Engineer: The target is a gamma-glutamylcyclotransferase AIG2-like domain-containing protein from Pseudoalteromonas.

Target sequence: MADRDILNFAFGSNLTPARLLARLPAAQLLGTACLPGFTLGFRHLGQDGSAKCSIEPDDSAGACVHGVLYALTEQEVAQLDRIEGEGYQRQDVEVIRACGARITAHCYLTQHFHDDLLPFSWYLEHVLRGVQYHQFPASYQQLLAKQPCTLDLDYHRARRELSIHQ

Starting minibinder: MRRRARRKVEIELELGRDERGDPKVTVNFMFYFVDVDTGEEEYLGKAEFEITPNPSPRVRRFKEHNERFIRRFLRDPDEEEDR

Backbone model:
Amino acid sequence: MADRDILNFAFGSNLTPARLLARLPAAQLLGTACLPGFTLGFRHLGQDGSAKCSIEPDDSAGACVHGVLYALTEQEVAQLDRIEGEGYQRQDVEVIRACGARITAHCYLTQHFHDDLLPFSWYLEHVLRGVQYHQFPASYQQLLAKQPCTLDLDYHRARRELSIHQ
Amino acid sequence: MRRRARRKVEIELELGRDERGDPKVTVNFMFYFVDVDTGEEEYLGKAEFEITPNPSPRVRRFKEHNERFIRRFLRDPDEEEDR
Repeated sequence: MADRDILNFAFGSNLTPARLLARLPAAQLLGTACLPGFTLGFRHLGQDGSAKCSIEPDDSAGACVHGVLYALTEQEVAQLDRIEGEGYQRQDVEVIRACGARITAHCYLTQHFHDDLLPFSWYLEHVLRGVQYHQFPASYQQLLAKQPCTLDLDYHRARRELSIHQ
Repeated sequence: MRRRARRKVEIELELGRDERGDPKVTVNFMFYFVDVDTGEEEYLGKAEFEITPNPSPRVRRFKEHNERFIRRFLRDPDEEEDR
């Protein structure tokens, strides 16, 4: 049995545990963390042409991305690499857990940023449900709730994606 | 199998200003299928339009995308369940 000791910091649609666990059923949710010195955006070009979550360095005082830690095996990391796709690069980051502990985790960073994309509404729903589930600060939730979104022309995909929130 | 769903659209309007301070109207269309037997609603997503005097190229592109979805949503039969 492979050890589950690799940490992944999720900040986007995988904040919703049901979404990650549908793809990686044995992954273990460890709790919330924040990544200081970064800001969240929607500047990652997804394979479907829509925006996905991105994070990038931000020197502003108090800049922080809220997320959660999952414990994974090496096999699960390899599977997550395939799911996240070539537009992201997996890197180590130092995050701060709710208890104050600093810990190193994998994080998927955007390699090429785009300014003129919108997320599909079903993708934004995954993010919004995740921030609600983990009770991130109200100001963070309100900012994300104002993020503009667009419709997925593949409404069968939209139905499938939204069905996990039933 | 033939499962029929009634199409439902809700519309919300918000008055505001763009980043230049010009007035804008944000129009949100929310799209649903409603099961004809149970009345249960299945949310599909939303389309956001901006009406502003000087729309950016980004605003124009996403308006066109959402208009295509609305036209398709209004025309498509609900017979994709056998895939």

Analyst: Every structure and binding outcome here comes from computation, not from experiment.

Engineer: The first variant pairs G45H with F69I. The binder's Gly45, on a strand, grazes target Ser121, Leu151 and Leu162, while its helical Phe69 rests against target Leu151, Asp152, Leu153 and Tyr155. What happens?

Analyst: Predicted binding is weaker, and no reliable bound arrangement emerges. Histidine may crowd a spot where glycine fits, but this variant cannot separate the two swaps.

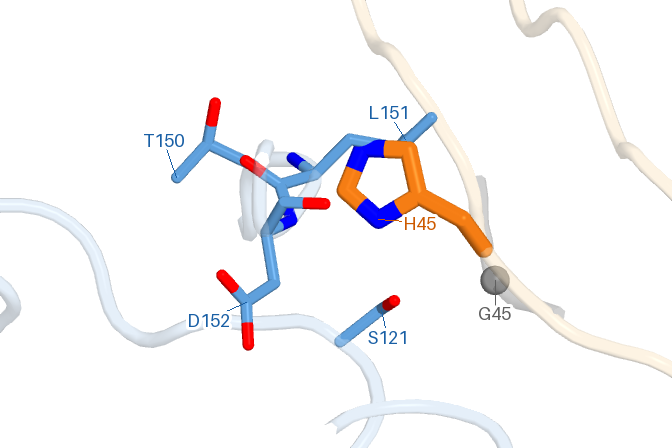
G45H is overlaid on the earlier pose, with the old residue gray, the new one orange, and target Ser121, Thr150, Leu151 and Asp152 blue. In every panel, a dashed line is a polar contact in that particular model; only those that persist from model to model count as bonds in the text.

Engineer: Back on the starting design, what about N66S? Asn66, on the binder's helix, hydrogen-bonds to target Thr150.

Analyst: The swap is expected to hurt, and the binder's placement becomes uncertain. Serine may be too short to stand in for the amide.

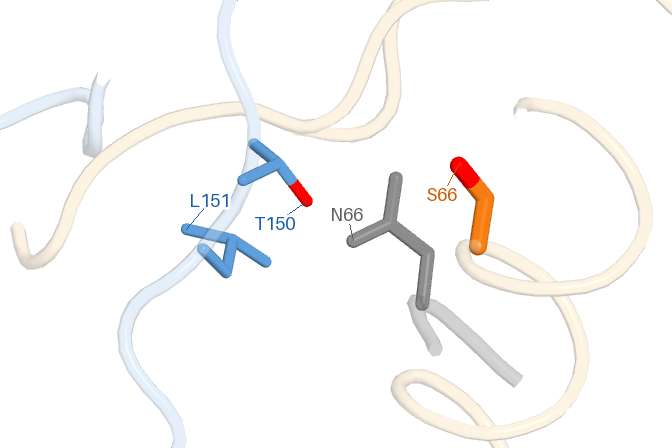
N66S is shown near target Thr150 and Leu151.

Engineer: E80D shortens a binder strand residue that has no lasting target contact. Does it matter?

Analyst: Predicted binding is about the same. Aspartate also stays clear of the target, which probably explains why.

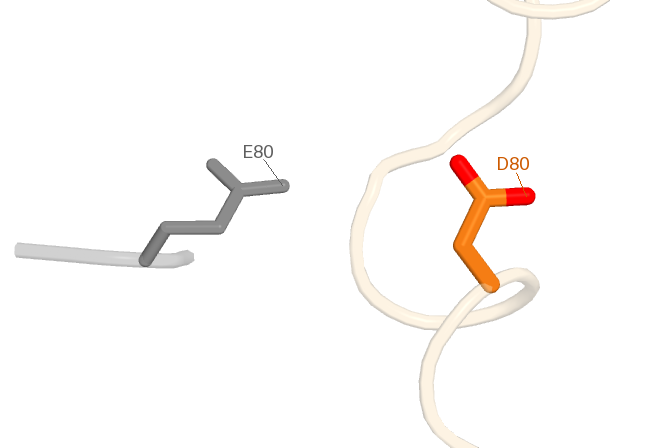
E80D is shown with the old binder overlaid on the new pose and no target residue close enough to draw.

Engineer: And E80Y, putting an aromatic ring at that same unengaged position?

Analyst: It is predicted to be tolerated, without a gain. Tyrosine only brushes target Arg159, apparently too lightly to count, and binder Glu48 loses its contact with target Pro148.

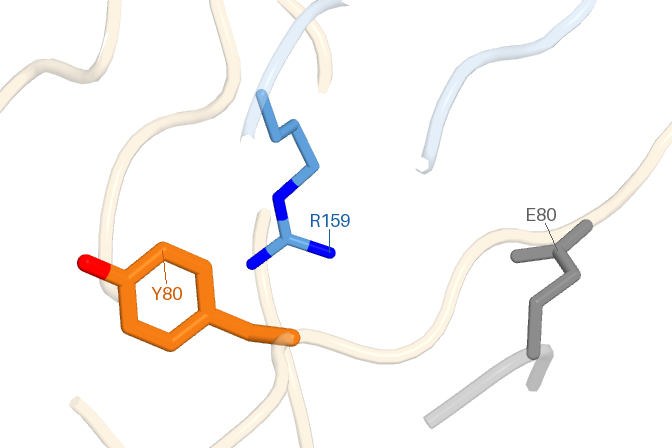
E80Y appears beside target Arg159, with the old binder overlaid on the new pose.

Engineer: P57R and R58K come together on the binder's helix. Pro57 has no stable partner, while Arg58 hydrogen-bonds to the backbone of target Asp115 and leans on Asp116.

Analyst: Predicted binding hardly moves. The new Arg57 forms a salt bridge with target Asp116, but Lys58 only skims Asp115 and Asp116. The effects may cancel.

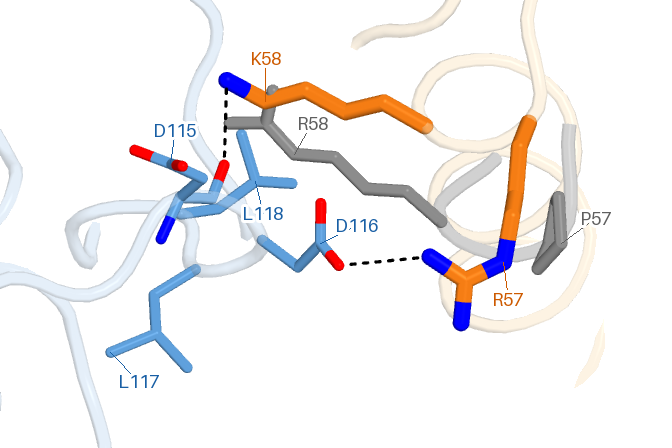
P57R and R58K are shown with target Asp115, Asp116, Leu117 and Leu118.

Engineer: How does N66D fare? It turns the amide that bonds to target Thr150 into an acid.

Analyst: It is a predicted loss, with no dependable pose. Aspartate keeps the size but adds charge and cannot donate a side-chain hydrogen bond. Together with serine, it suggests that both reach and amide chemistry matter here.

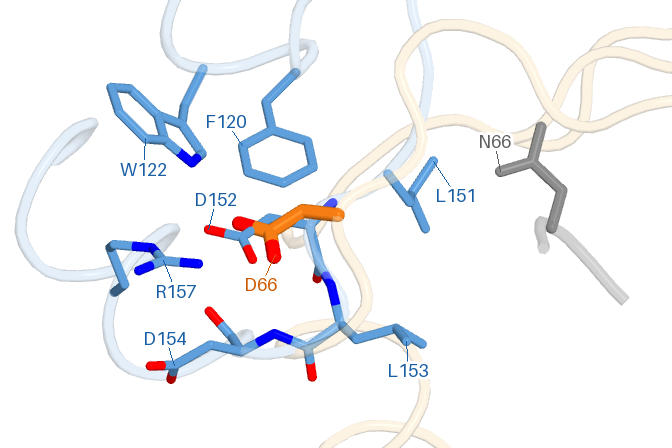
N66D is overlaid on the earlier pose among target residues including Trp122, Leu151, Asp152 and Leu153.

Engineer: R61I replaces the binder's helical Arg61, which forms a salt bridge with target Asp116.

Analyst: That is predicted to diminish binding, and the complex is too uncertain to read contacts from. Isoleucine cannot pair with an acid, so the missing bridge is a plausible cause.

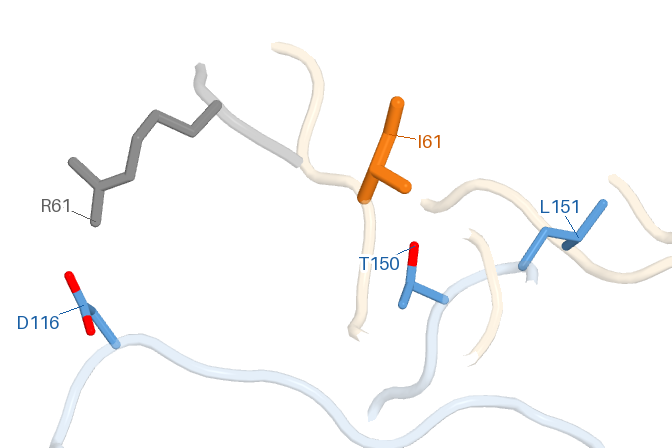
R61I is overlaid on the earlier pose near target Asp116, Thr150 and Leu151.

Engineer: What about F33D? Phe33, on a binder strand, lies against Tyr155 and Arg159 on a target helix.

Analyst: Predicted binding is weaker, with no clear docking position. Although aspartate could attract arginine, it probably cannot replace the ring's broad packing surface.

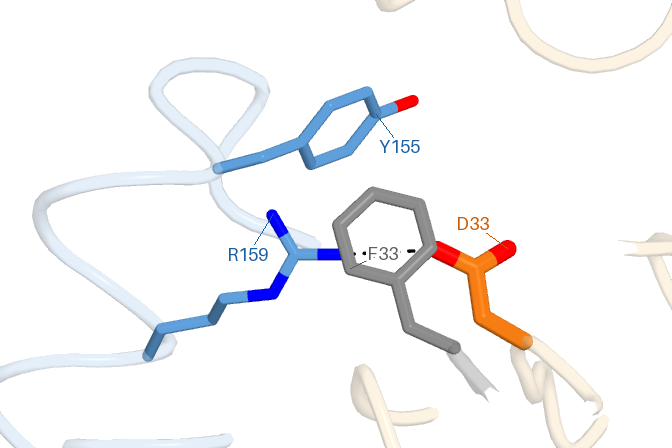
F33D is shown with target Tyr155 and Arg159.

Engineer: L44I changes another binder strand residue that rests on target Arg159.

Analyst: This one is predicted to be tolerated. Isoleucine keeps that contact, so either branched shape seems adequate. Elsewhere, binder Glu48 parts from target Pro148, Phe62 from target Leu117, and Asn66 from target Thr150. That cautions against explaining the Asn66 swaps by one hydrogen bond alone.

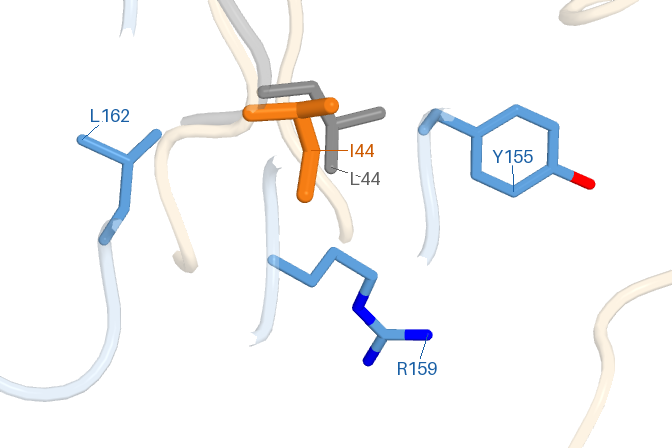
L44I appears with target Tyr155, Arg159 and Leu162.

Engineer: Next are Y43F and G45W together. Binder Tyr43 just reaches target Leu162, and Gly45 lightly meets target Ser121, Leu151 and Leu162.

Analyst: The pair is expected to hurt, and yields no trustworthy pose. Both variants with a bulky residue at position 45 lose ground, which suggests crowding, though neither isolates that swap.

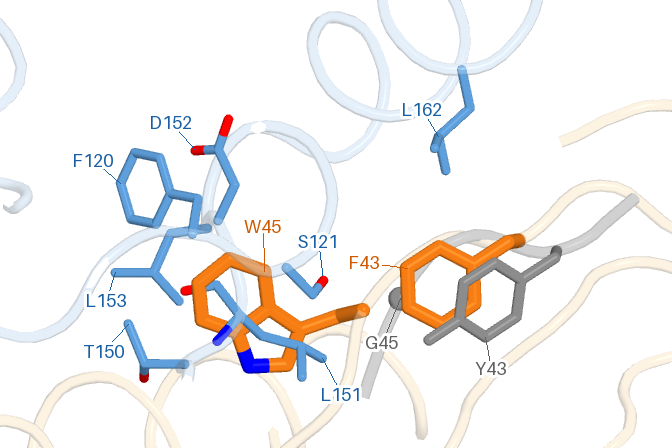
Y43F and G45W are overlaid on the earlier pose near target residues including Ser121, Leu151 and Leu162.

Engineer: F33Q comes with E80D, replacing the ring against target Tyr155 and Arg159 and shortening the binder's unengaged Glu80.

Analyst: They are predicted to be damaging, leaving the binding geometry unresolved. Since E80D alone is neutral, F33Q is the likely cause. Neither polar replacement seems to supply phenylalanine's packing. The starting sequence remains the working design.

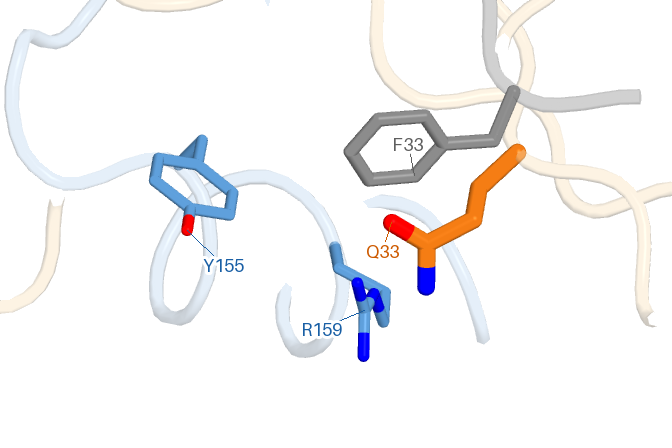
F33Q is shown beside target Tyr155 and Arg159.

Engineer: What does E48L do? Glu48, on a binder strand, sits against Pro148 in a target loop.

Analyst: It brings a large predicted gain and enters the working design. Leu48 nestles against target Lys146 and Pro148, and its backbone hydrogen-bonds to that of Cys149. Binder Glu14 gains a salt bridge with target Lys146, while binder Lys46 and Arg58 add packing against target Ser121 and Asp115, respectively. Leucine probably suits the proline ring and lysine's hydrocarbon stem better than an acid does, letting the strand settle against the loop.

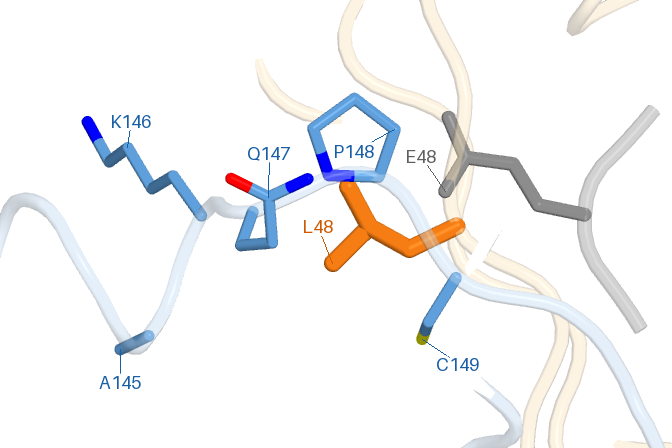
E48L is shown along target Ala145, Lys146, Gln147, Pro148 and Cys149.

Engineer: On that background come A5L and E42D. Binder Ala5 has no consistent target contact, while Glu42 packs against target Arg159 and forms a salt bridge with it.

Analyst: The pair is predicted to boost binding, so both carry forward. Leu5 grazes target Arg159, Asp42 keeps both interactions, and binder Asp76 gains a hydrogen bond to target Tyr155. The fit around that helix may be snugger, but neither swap can take the credit alone.

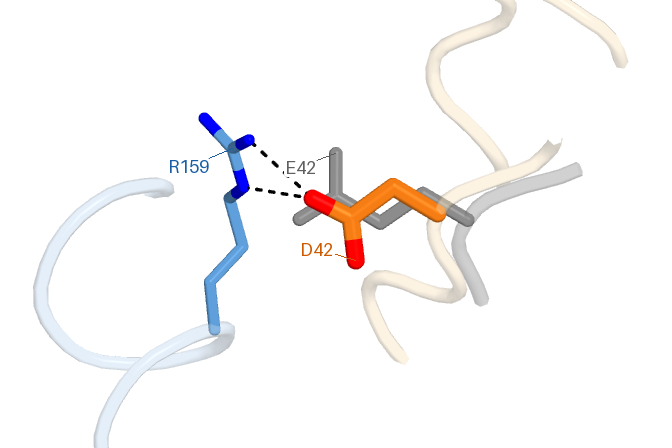
E42D is shown with target Arg159.

Engineer: And E67L? Glu67 is on the binder's helix, without a regular target partner.

Analyst: Predicted binding is essentially unchanged, probably because leucine finds no partner either. The bond from binder Asp76 to target Tyr155 drops out at little apparent cost. The working design keeps Glu67.

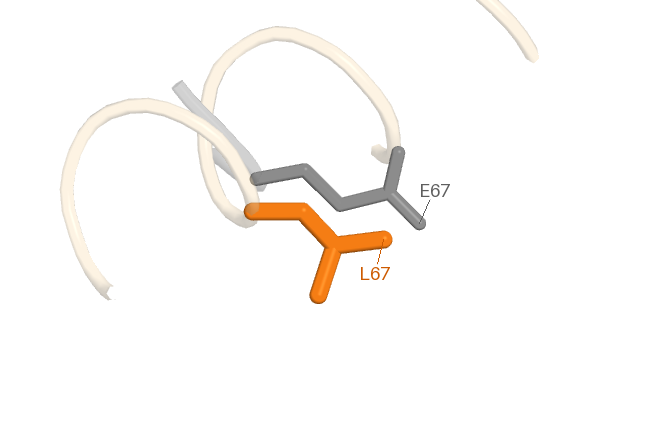
E67L is shown with no target residue near enough to draw.

Engineer: L48E puts glutamate back where leucine contacts target Lys146 and Pro148 and pairs with the Cys149 backbone.

Analyst: Predicted binding is far weaker, so Leu48 stays. Glutamate holds no persistent contact, binder Lys46 loses its backbone bond to target Leu151, and contacts shift along the binder's helix. This supports the idea that nonpolar packing at position 48 seats the whole strand.

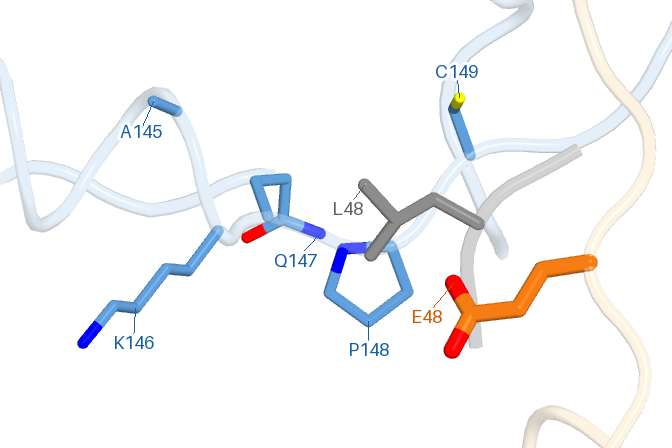
L48E appears beside the target stretch from Ala145 to Cys149.

Engineer: How about F73W with E81K? The binder's helical Phe73 touches target Leu151 and Tyr155, and its Glu81, on a strand, forms a salt bridge with target Arg159.

Analyst: Together they are predicted to diminish binding, and neither is kept. Trp73 retains only Leu151 and Lys81 disengages, although binder Phe69 gains contact with target Leu151. The bigger ring, the reversed charge near arginine, or both could be responsible.

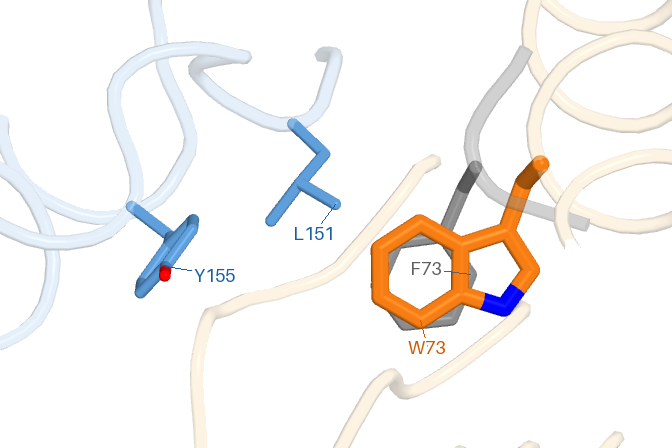
F73W is shown with target Leu151 and Tyr155.

Engineer: What about F69I alone? In the working design, binder Phe69 rests on target Leu153.

Analyst: It is predicted to be advantageous and joins the working design. Ile69 reaches both Leu151 and Leu153 on the target, perhaps because a compact, branched side chain fits them better. This points to G45H as the trouble in the first variant, though the background differs.

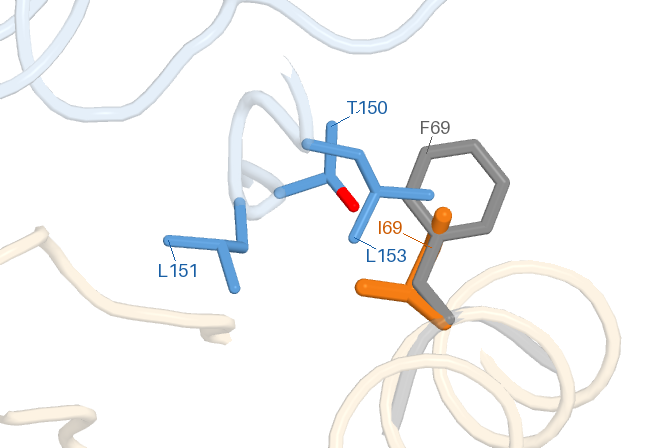
F69I is shown with target Thr150, Leu151 and Leu153.

Engineer: Which design ranks highest overall?

Analyst: The one carrying A5L, E42D, E48L and F69I, whose modelled interface is confident and whose predicted binding is far stronger than the start's.

Its sequence: MRRRLRRKVEIELELGRDERGDPKVTVNFMFYFVDVDTGEEDYLGKALFEITPNPSPRVRRFKEHNERIIRRFLRDPDEEEDR

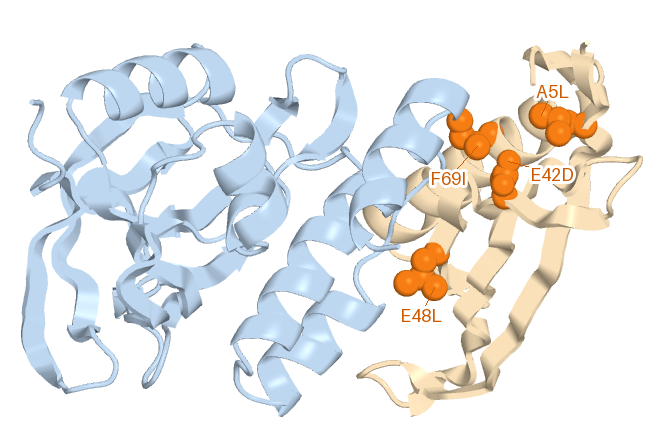
The final complex shows the target in pale blue and the binder in pale orange, with the A5L, E42D, E48L and F69I side chains as orange spheres.

Engineer: So what does this target want from a binder?

Analyst: The predictions favor a strand lying along the target's loop, with binder Lys46 and Leu48 making backbone bonds to target Leu151 and Cys149. The clearest preference is nonpolar leucine at position 48, against target Lys146 and Pro148.

On the binder's helix, they favor isoleucine at 69 for target Leu151 and Leu153, asparagine's amide at 66 for target Thr150, and positive Arg61 for target Asp116. Binder Phe62 and His65 add modelled packing around target Leu118, though no swap tests them.

Around target Tyr155 and Arg159, they favor aromatic Phe33 and either leucine or isoleucine at binder position 44. Binder Phe73 and acids at 42 and 81 also appear useful, on evidence from paired swaps.

The predictions argue against glutamate at 48, polar replacements at 33, serine or aspartate at 66, and isoleucine at 61. Less certainly, they disfavor bulk at 45, and tryptophan at 73 or a positive charge at 81.